# Minibinder against a DUF3164 family protein: mutation trials

The target is a DUF3164 family protein from Eubacteriales, and the binder is a 66-residue, three-helix minibinder.

Target: MEQNETLENDDVLEFDYTGTDQAGNLAAMAENLSQEEAAAAMKAIEKVRQKRVDDAVRDFRTWFDAALLPILKGFAELVGAKLTIRQDHFHDITAVFTGRCGFDITATQKRMRMVMAVADHISVNRWSGSDEVEFSLIFGFPENEE

Starting binder: MKMTKEEKRKEAKRLGKKYKAMKKEAKARPEGYTPEEKEEAFDLHERIVELVFEIGEIGLLAELFD

The predicted pose of the binder on its target:
Amino acid sequence: MEQNETLENDDVLEFDYTGTDQAGNLAAMAENLSQEEAAAAMKAIEKVRQKRVDDAVRDFRTWFDAALLPILKGFAELVGAKLTIRQDHFHDITAVFTGRCGFDITATQKRMRMVMAVADHISVNRWSGSDEVEFSLIFGFPENEE
Amino acid sequence: MKMTKEEKRKEAKRLGKKYKAMKKEAKARPEGYTPEEKEEAFDLHERIVELVFEIGEIGLLAELFD
């Protein structure tokens, strides 16, 4: 006969829970599951959003390093300037060229015209009590608009 | 002289070879670039960047400036 398939019948117990507390418990469990599911969905959405931002930041820096940095390094070498690359908490990239007072900032700007066309901001600083001049190009992180 | 996109790409690659050769030779000398070589290197640098931006292939710059 069917030994394996029918052996379980005597082990099965049926429970019958009755009363208002049972209905309330089920509603509370359903609400708790919905809240847990909503919290998990929000956490997953935020994780996806943060990954998208992280990927965009990496892609922006990778593009800058591949496309613009070679130009900037070559130019810094030619003018004899120190080049420093910074990236701030908004992920904007700043290329800073530092040179002594004999560093011709006007000729530098003229020679860099094409790269300056893609920069969002340009600044020139000369520090009191120093023979160094600082020339900066700022490249905005695309995801920061609005 | 009106250059096509392909002609601009070929010219940028030709100038890139020249730029890299000049850089390699200058690095082999303790004094580096002569004043005349420095001006030529600036002119090459500007022209290469100009051509690459005109064709919109900015990724080419890493190859050209190596």
């Amino acid at each position: 006969m069917e030994q394996n398939e029918t052996l379980e019948n005597d082990d099965v117990l049926e429970f019958d829970y009755t009363g208002t507390d049972q209905a309330g418990n089920l509603a509370a469990m359903a609400e708790n599951l919905s809240q847990e599911e909503a919290a998990a969905a929000m956490k997953a959405i935020e994780k996806v959003r943060q990954k998208r931002v992280d990927d965009a930041v990496r892609d922006f820096r990778t593009w800058f390093d591949a496309a613009l940095l070679p130009i900037l390094k070559g130019f810094a070498e030619l003018v004899g300037a120190k080049l420093t690359i910074r990236q701030d908490h908004f992920h904007d990239i700043t290329a800073v060229f530092t040179g002594r007072c004999g560093f011709d900032i006007t000729a530098t700007q003229k020679r860099m015209r094409m790269v300056m066309a893609v920069a969002d901001h340009i600044s020139v600083n000369r520090w009191s009590g120093s023979d160094e001049v600082e020339f900066s190009l700022i490249f905005g992180f695309p995801e920061n608009e609005e | 002289m009106k250059m096509t996109k392909e002609e601009k790409r070929k010219e940028a690659k030709r100038l890139g070879k020249k730029y890299k050769a000049m850089k390699k030779e200058a690095k082999a000398r303790p004094e580096g670039y002569t004043p005349e070589e420095k001006e030529e290197a600036f002119d090459l640098h500007e022209r290469i960047v100009e051509l690459v931006f005109e064709i919109g292939e900015i990724g080419l710059l890493a190859e050209l400036f190596d």

Structures and binding effects alike were computed, using a structure prediction model and its scoring of the interface; nothing was measured.

The binder sat against two helical stretches of the target. One offered mostly hydrophobic side chains (Ala67, Pro70, Ile71, Phe75, Leu78, Val79) plus the acidic Glu77; the other offered Arg111 and Met114. Binder helix 2 did most of the work: Phe42 lay on Phe75, Leu78, Val79 and Arg111, while Glu39, Asp43 and Glu46 formed salt bridges with Arg111. Helix 3 covered Ala67, Pro70 and Ile71, and Lys23 on helix 1 paired with Glu77. Each trial below mutated the parent, meaning the best design so far.

## 1. E39Y/E46Q

Scoring E39Y/E46Q suggested much poorer predicted binding to the target, so the parent stayed. Both binder glutamates, on helix 2, had formed salt bridges with target Arg111. Neither replacement was placed reliably at the interface. Tyrosine and glutamine carry no negative charge, so lost pairing with the arginine was a likely cause.

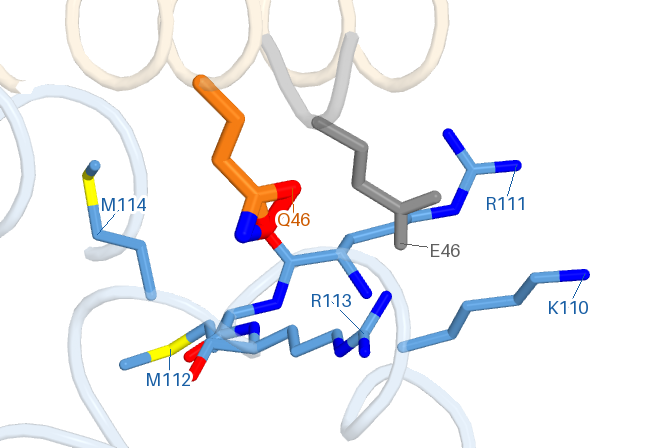
E46Q near target Arg111 and its neighbors Lys110 to Met114, with the old side chain in gray, the new one in orange and the target in blue. Throughout, dashed lines are the polar contacts of just the one model drawn; the description keeps to bonds found in a majority of the models.

## 2. F42Y/F53L

Helix 2 mutations F42Y/F53L in the binder were predicted to weaken binding to the target, and the parent was kept. Phe42 had covered target Phe75, Leu78, Val79 and Arg111, and Phe53 had touched Met114. The model gave no dependable position for either new side chain. Tyrosine's added hydroxyl may have suited this largely hydrophobic patch poorly, though the trial did not separate the two mutations.

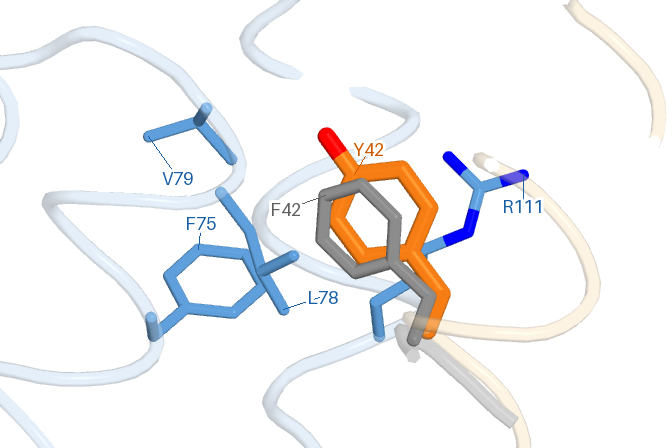
F42Y beside target Phe75, Leu78, Val79 and Arg111.

## 3. T4S/L61F/A62P

The predicted verdict on T4S/L61F/A62P was strongly reduced binding, and the parent was unchanged. Thr4 had no steady contact with the target. On helix 3, Leu61 had rested on target Ile71, and Ala62 had only grazed Ala66 and Pro70. None of the new side chains was positioned with confidence. Proline tends to disrupt a helix, so A62P was a plausible culprit, but not an isolated one.

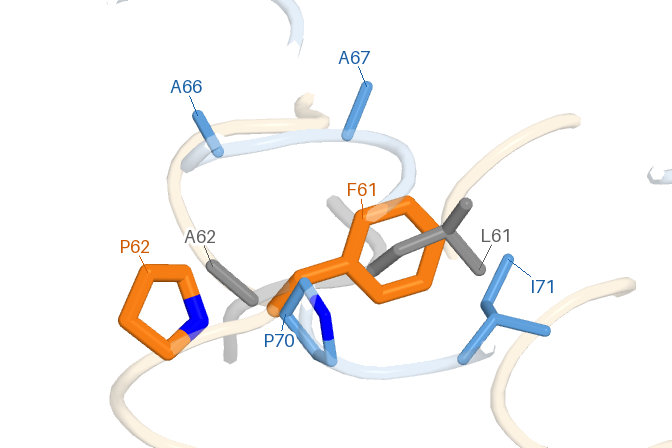
L61F and A62P near target Ala66, Ala67, Pro70 and Ile71.

## 4. I58P/F65L

I58P/F65L in the binder, when compared with the running best, produced tighter predicted binding and became the parent. Both positions are on helix 3, and both kept their contacts: residue 58 with target Ala67, residue 65 with Pro70 and Ile71. The visible gain was elsewhere, where binder Lys27 on helix 1 formed a salt bridge with target Glu77. That opposite-charge pair may have helped, but its link to the mutations is unclear.

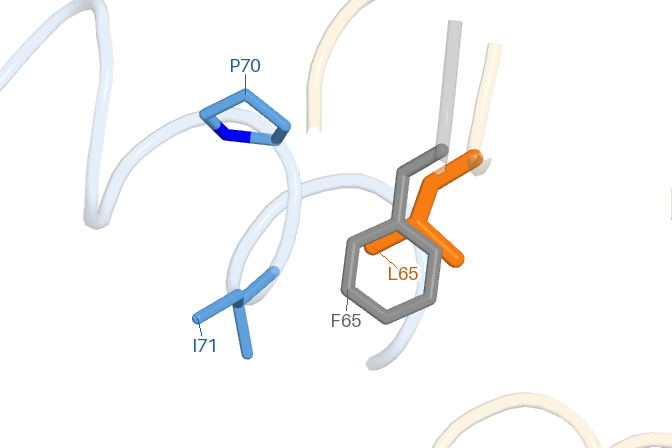
F65L against target Pro70 and Ile71.

## 5. Y19R/E50I

Scoring Y19R/E50I suggested much poorer predicted binding to the target; the parent remained. Tyr19 on helix 1 had made slight contact with target Gly74 and Leu78, while Glu50 on helix 2 had lain against Met114. Both replacements lacked a trustworthy placement. Putting a charged arginine beside hydrophobic Leu78 may have been unfavorable, although E50I could equally have contributed.

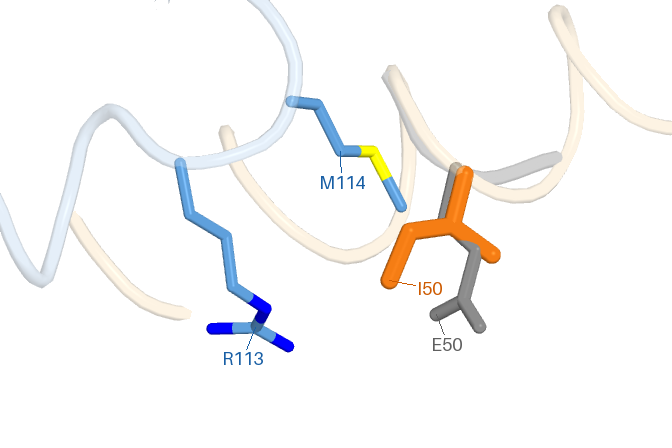
E50I near target Arg113 and Met114, with the variant laid onto the earlier design's pose.

## 6. A62N/L65F

Helix 3 mutations A62N/L65F in the binder were predicted to weaken binding to the target, so they were not carried forward. Asn62 made fuller contact with target Pro70 than Ala62 had, and Phe65 still covered Pro70 and Ile71, as Leu65 had done. The contacts therefore did not explain the loss.

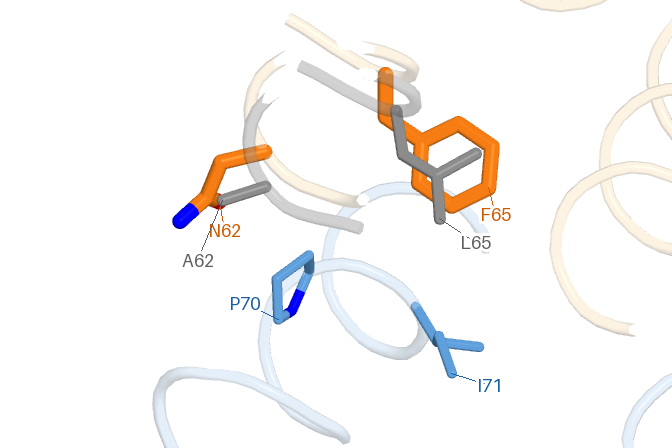
L65F and A62N near target Pro70 and Ile71.

## 7. F42Y/E46P

The predicted verdict on F42Y/E46P was strongly reduced binding, leaving the parent in place. Phe42 had covered target Phe75, Leu78, Val79 and Arg111, and Glu46 had held Arg111 through a salt bridge. Neither new residue had a reliable position. Proline removes the negative charge at 46 and fits badly within a helix, a likely reason, though F42Y was changed alongside it.

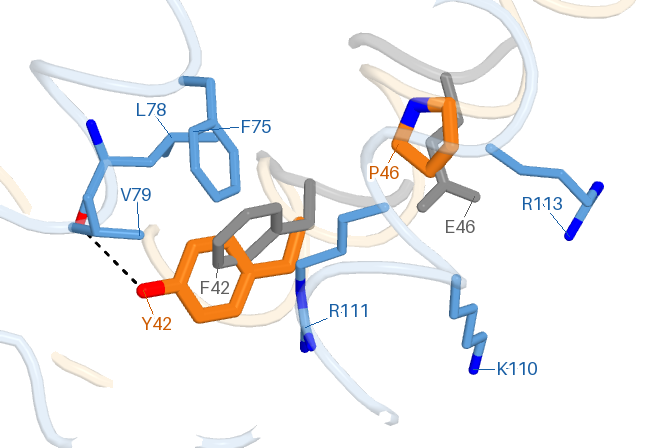
F42Y and E46P near target Phe75, Leu78, Val79, Lys110, Arg111 and Arg113.

## 8. Y19S/K38P/H45F

Y19S/K38P/H45F in the binder, when compared with the running best, produced much looser predicted binding and was dropped. Tyr19 and Lys38 had both touched target Leu78 lightly. His45 had done more: its side chain hydrogen-bonded to the backbone of Ile71 and contacted Ile71, Gly74 and Leu78. No replacement was confidently placed. Phenylalanine cannot make that side-chain hydrogen bond, which may account for part of the loss.

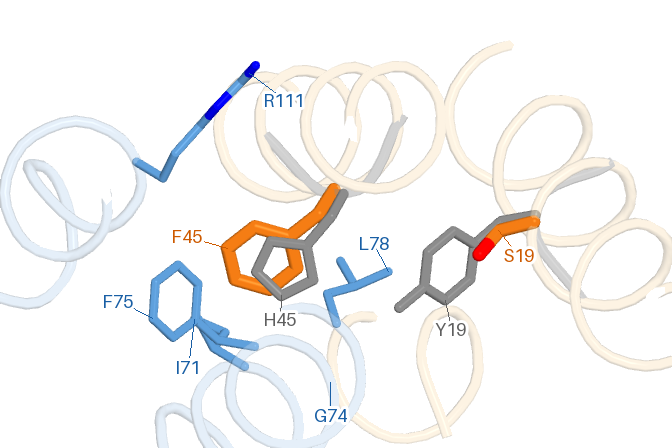
H45F and Y19S near target Ile71, Gly74, Phe75, Leu78 and Arg111, with the variant laid onto the earlier design's pose.

## 9. K38R

Scoring K38R suggested better predicted binding to the target, and the mutation entered the parent. Lys38, on helix 2, had only brushed target Leu78. Arg38 instead formed a side-chain hydrogen bond to the backbone of Leu78. Arginine keeps the positive charge but has a larger polar end group, which probably made this bond easier to form. As a lone mutation, it could be credited with the gain.

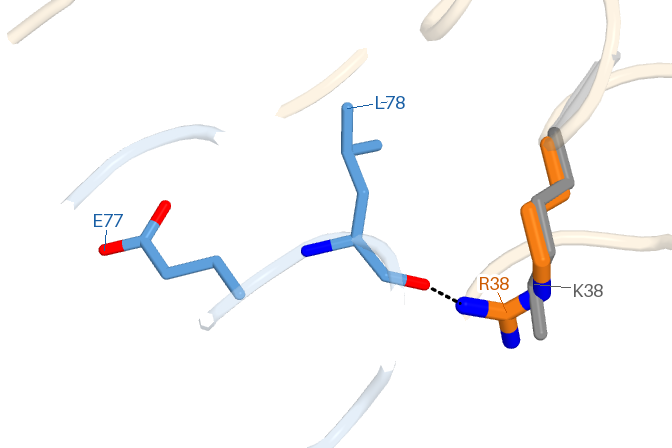
K38R near target Glu77 and Leu78.

## 10. A41V/H45L/E46D

Helix 2 mutations A41V/H45L/E46D in the binder were predicted to weaken binding to the target severely; the parent held. Ala41 had made slight contact with target Leu78, His45 had hydrogen-bonded to the Ile71 backbone, and Glu46 had paired with Arg111. All three new side chains lacked a dependable pose. Aspartate keeps the negative charge but is shorter than glutamate, so it may have reached Arg111 less well.

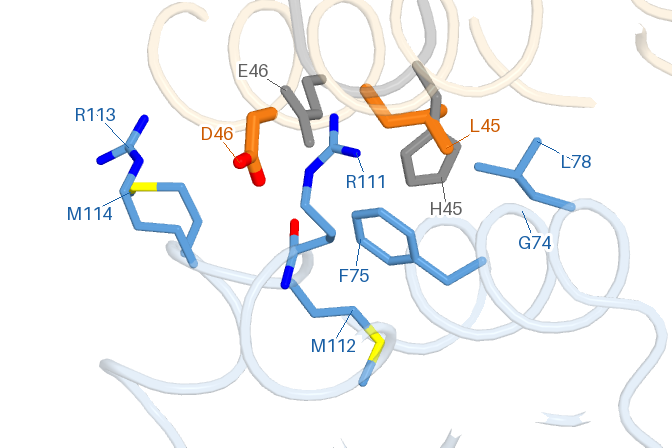
H45L and E46D near target Gly74, Phe75, Leu78 and Arg111 to Met114.

## 11. Y19E/F42L/E46R

The predicted verdict on Y19E/F42L/E46R was strongly reduced binding, and the parent was retained. Tyr19 had touched target Gly74 and Leu78 lightly, Phe42 had covered Phe75, Leu78, Val79 and Arg111, and Glu46 had paired with Arg111. The replacements could not be placed with confidence. E46R set a positive charge where a negative one had met Arg111, so repulsion was a likely factor. The trial could not judge F42L alone.

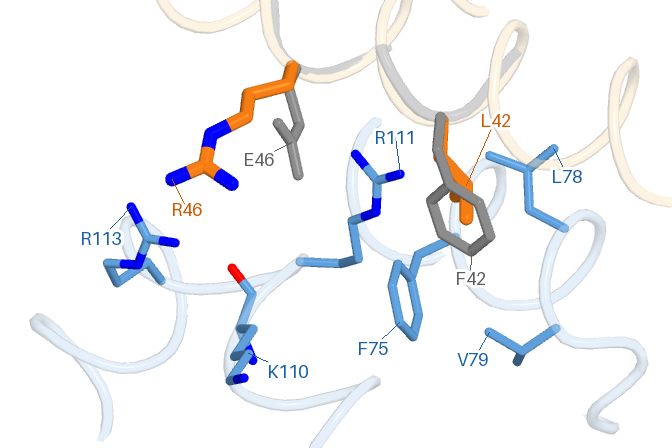
F42L and E46R near target Phe75, Leu78, Val79, Lys110, Arg111 and Arg113, with the variant laid onto the earlier design's pose.

## 12. R38M/D43E/V49Y

R38M/D43E/V49Y in the binder, when compared with the running best, produced much looser predicted binding and was set aside. On helix 2, Arg38 had hydrogen-bonded to the Leu78 backbone, Asp43 had paired with Arg111, and Val49 had nestled against Ile71 and Met114 of the target. The new side chains had no reliable positions. Tyrosine is far bulkier than valine and may not have fitted at 49.

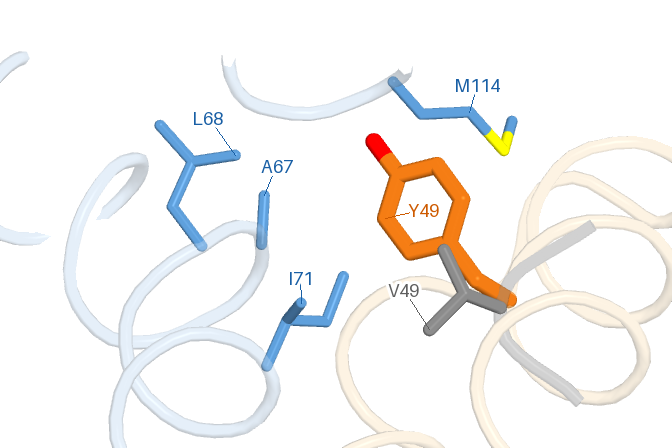
V49Y near target Ala67, Leu68, Ile71 and Met114.

## 13. F42L/L61H

Scoring F42L/L61H suggested better predicted binding to the target, making it the parent. Leu42 kept target Phe75, Leu78 and Arg111 but lost Val79. His61 stayed against Pro70 and Ile71, and its side chain gained a hydrogen bond to the Ala67 backbone. Binder Ala41, His45 and Phe53 also gained contacts, with Leu78, Phe75 and Val118 respectively. The polar histidine's new bond may have helped, but the two mutations were not separated.

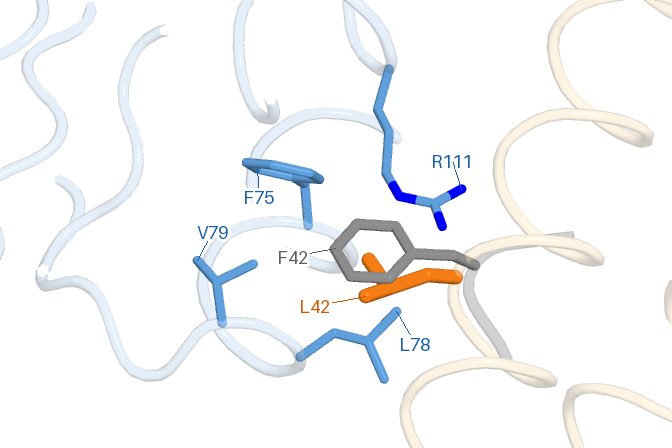
F42L beside target Phe75, Leu78, Val79 and Arg111.

## 14. K23R/L44K/G59E

Helix 1, 2 and 3 mutations K23R/L44K/G59E in the binder were predicted to strengthen binding to the target and were carried forward. Arg23 lost the salt bridge with target Glu77, and residue 44 had no steady contact before or after. Glu59 settled against Ala67, where glycine had only grazed Ala66; its larger side chain probably allowed this. Val49 gained Phe75 and Phe53 gained Val115, but Ala41 lost Leu78, Leu42 lost Phe75, and His45 lost its hydrogen bond to Ile71. This mixed picture did not fully explain the gain.

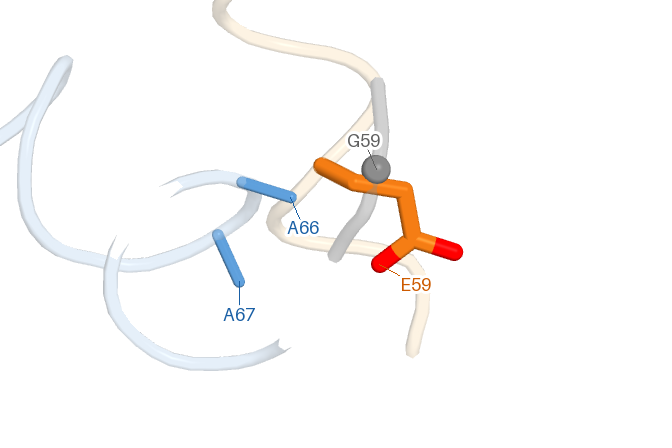
G59E near target Ala66 and Ala67.

## 15. H45I

The predicted verdict on H45I was strongly reduced binding, so the parent stood. His45 had contacted target Gly74, Phe75 and Leu78; Ile45 could not be placed with confidence. Isoleucine lacks histidine's polarity, a possible reason, although the parent no longer showed the hydrogen bond to Ile71. No other mutation shared the blame.

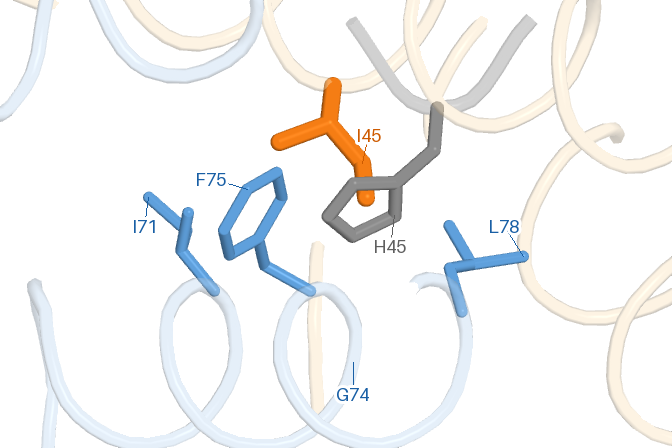
H45I near target Ile71, Gly74, Phe75 and Leu78.

## 16. Y19H/L42M

Y19H/L42M in the binder, when compared with the running best, produced looser predicted binding, and the parent was kept. His19 only grazed target Leu78, which Tyr19 had covered properly. Met42 held Leu78 and Arg111 and added Phe75. Arg23 also regained its salt bridge with Glu77, and His45 its hydrogen bond to the Ile71 backbone. The smaller, more polar ring at 19 may have outweighed these gains.

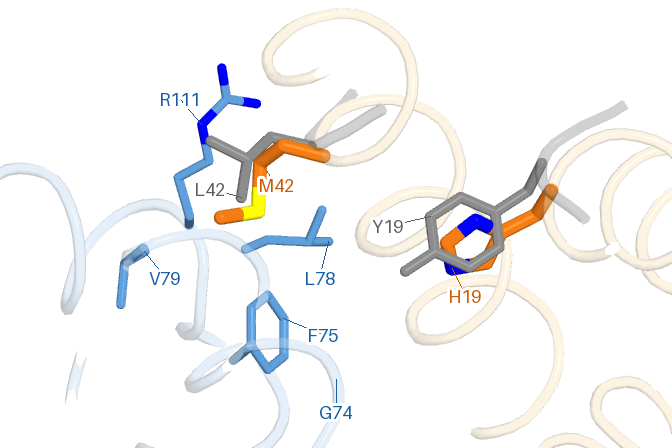
L42M and Y19H near target Gly74, Phe75, Leu78, Val79 and Arg111.

## Final design

The best design overall was the parent from trial 14, predicted to bind far better than the start. It carried K23R, K38R, F42L, L44K, I58P, G59E, L61H and F65L.

Final binder: MKMTKEEKRKEAKRLGKKYKAMRKEAKARPEGYTPEEREEALDKHERIVELVFEIGEPELHAELLD

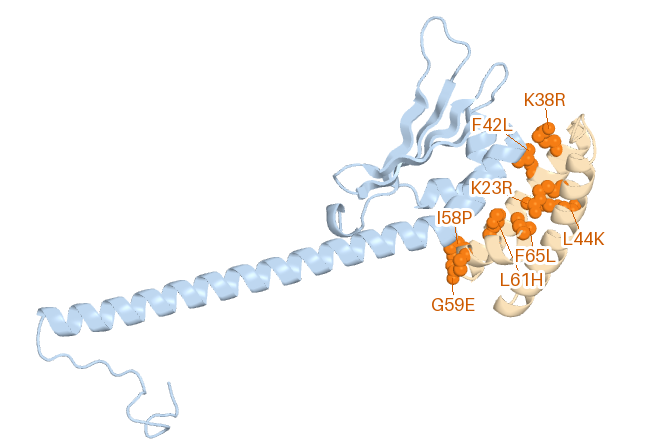
The whole final complex, with the target in pale blue, the binder in pale orange and the side chains that differ from the start as orange spheres.

## What this target wants from a binder

The predictions favor a negatively charged cluster facing target Arg111. Glu39, Asp43 and Glu46 all persisted, and every trial that altered one scored much worse, though always with other mutations. Glutamate looked best at 46, where glutamine, proline, aspartate and arginine all appeared in losing combinations.

Around Leu78 and Phe75, position 42 favors a hydrophobic side chain: leucine was carried forward, while tyrosine appeared only in losing pairs. Tyrosine seems preferable at 19, where arginine, serine, glutamate and histidine all came with losses. Arginine at 38 has firmer support, since it was tested alone and reached the Leu78 backbone. Histidine at 45 should be kept: isoleucine alone was strongly unfavorable, and phenylalanine and leucine failed in combinations.

Along Ala67, Pro70 and Ile71, the favored helix 3 set is Pro58, Glu59, His61, Ala62 and Leu65, although none of these was isolated. Proline was accepted at 58 but came with losses at 38, 46 and 62, so it is best avoided at those three. Valine at 49 and phenylalanine at 53 fit the Met114 side, and bulky tyrosine at 49 is a risk.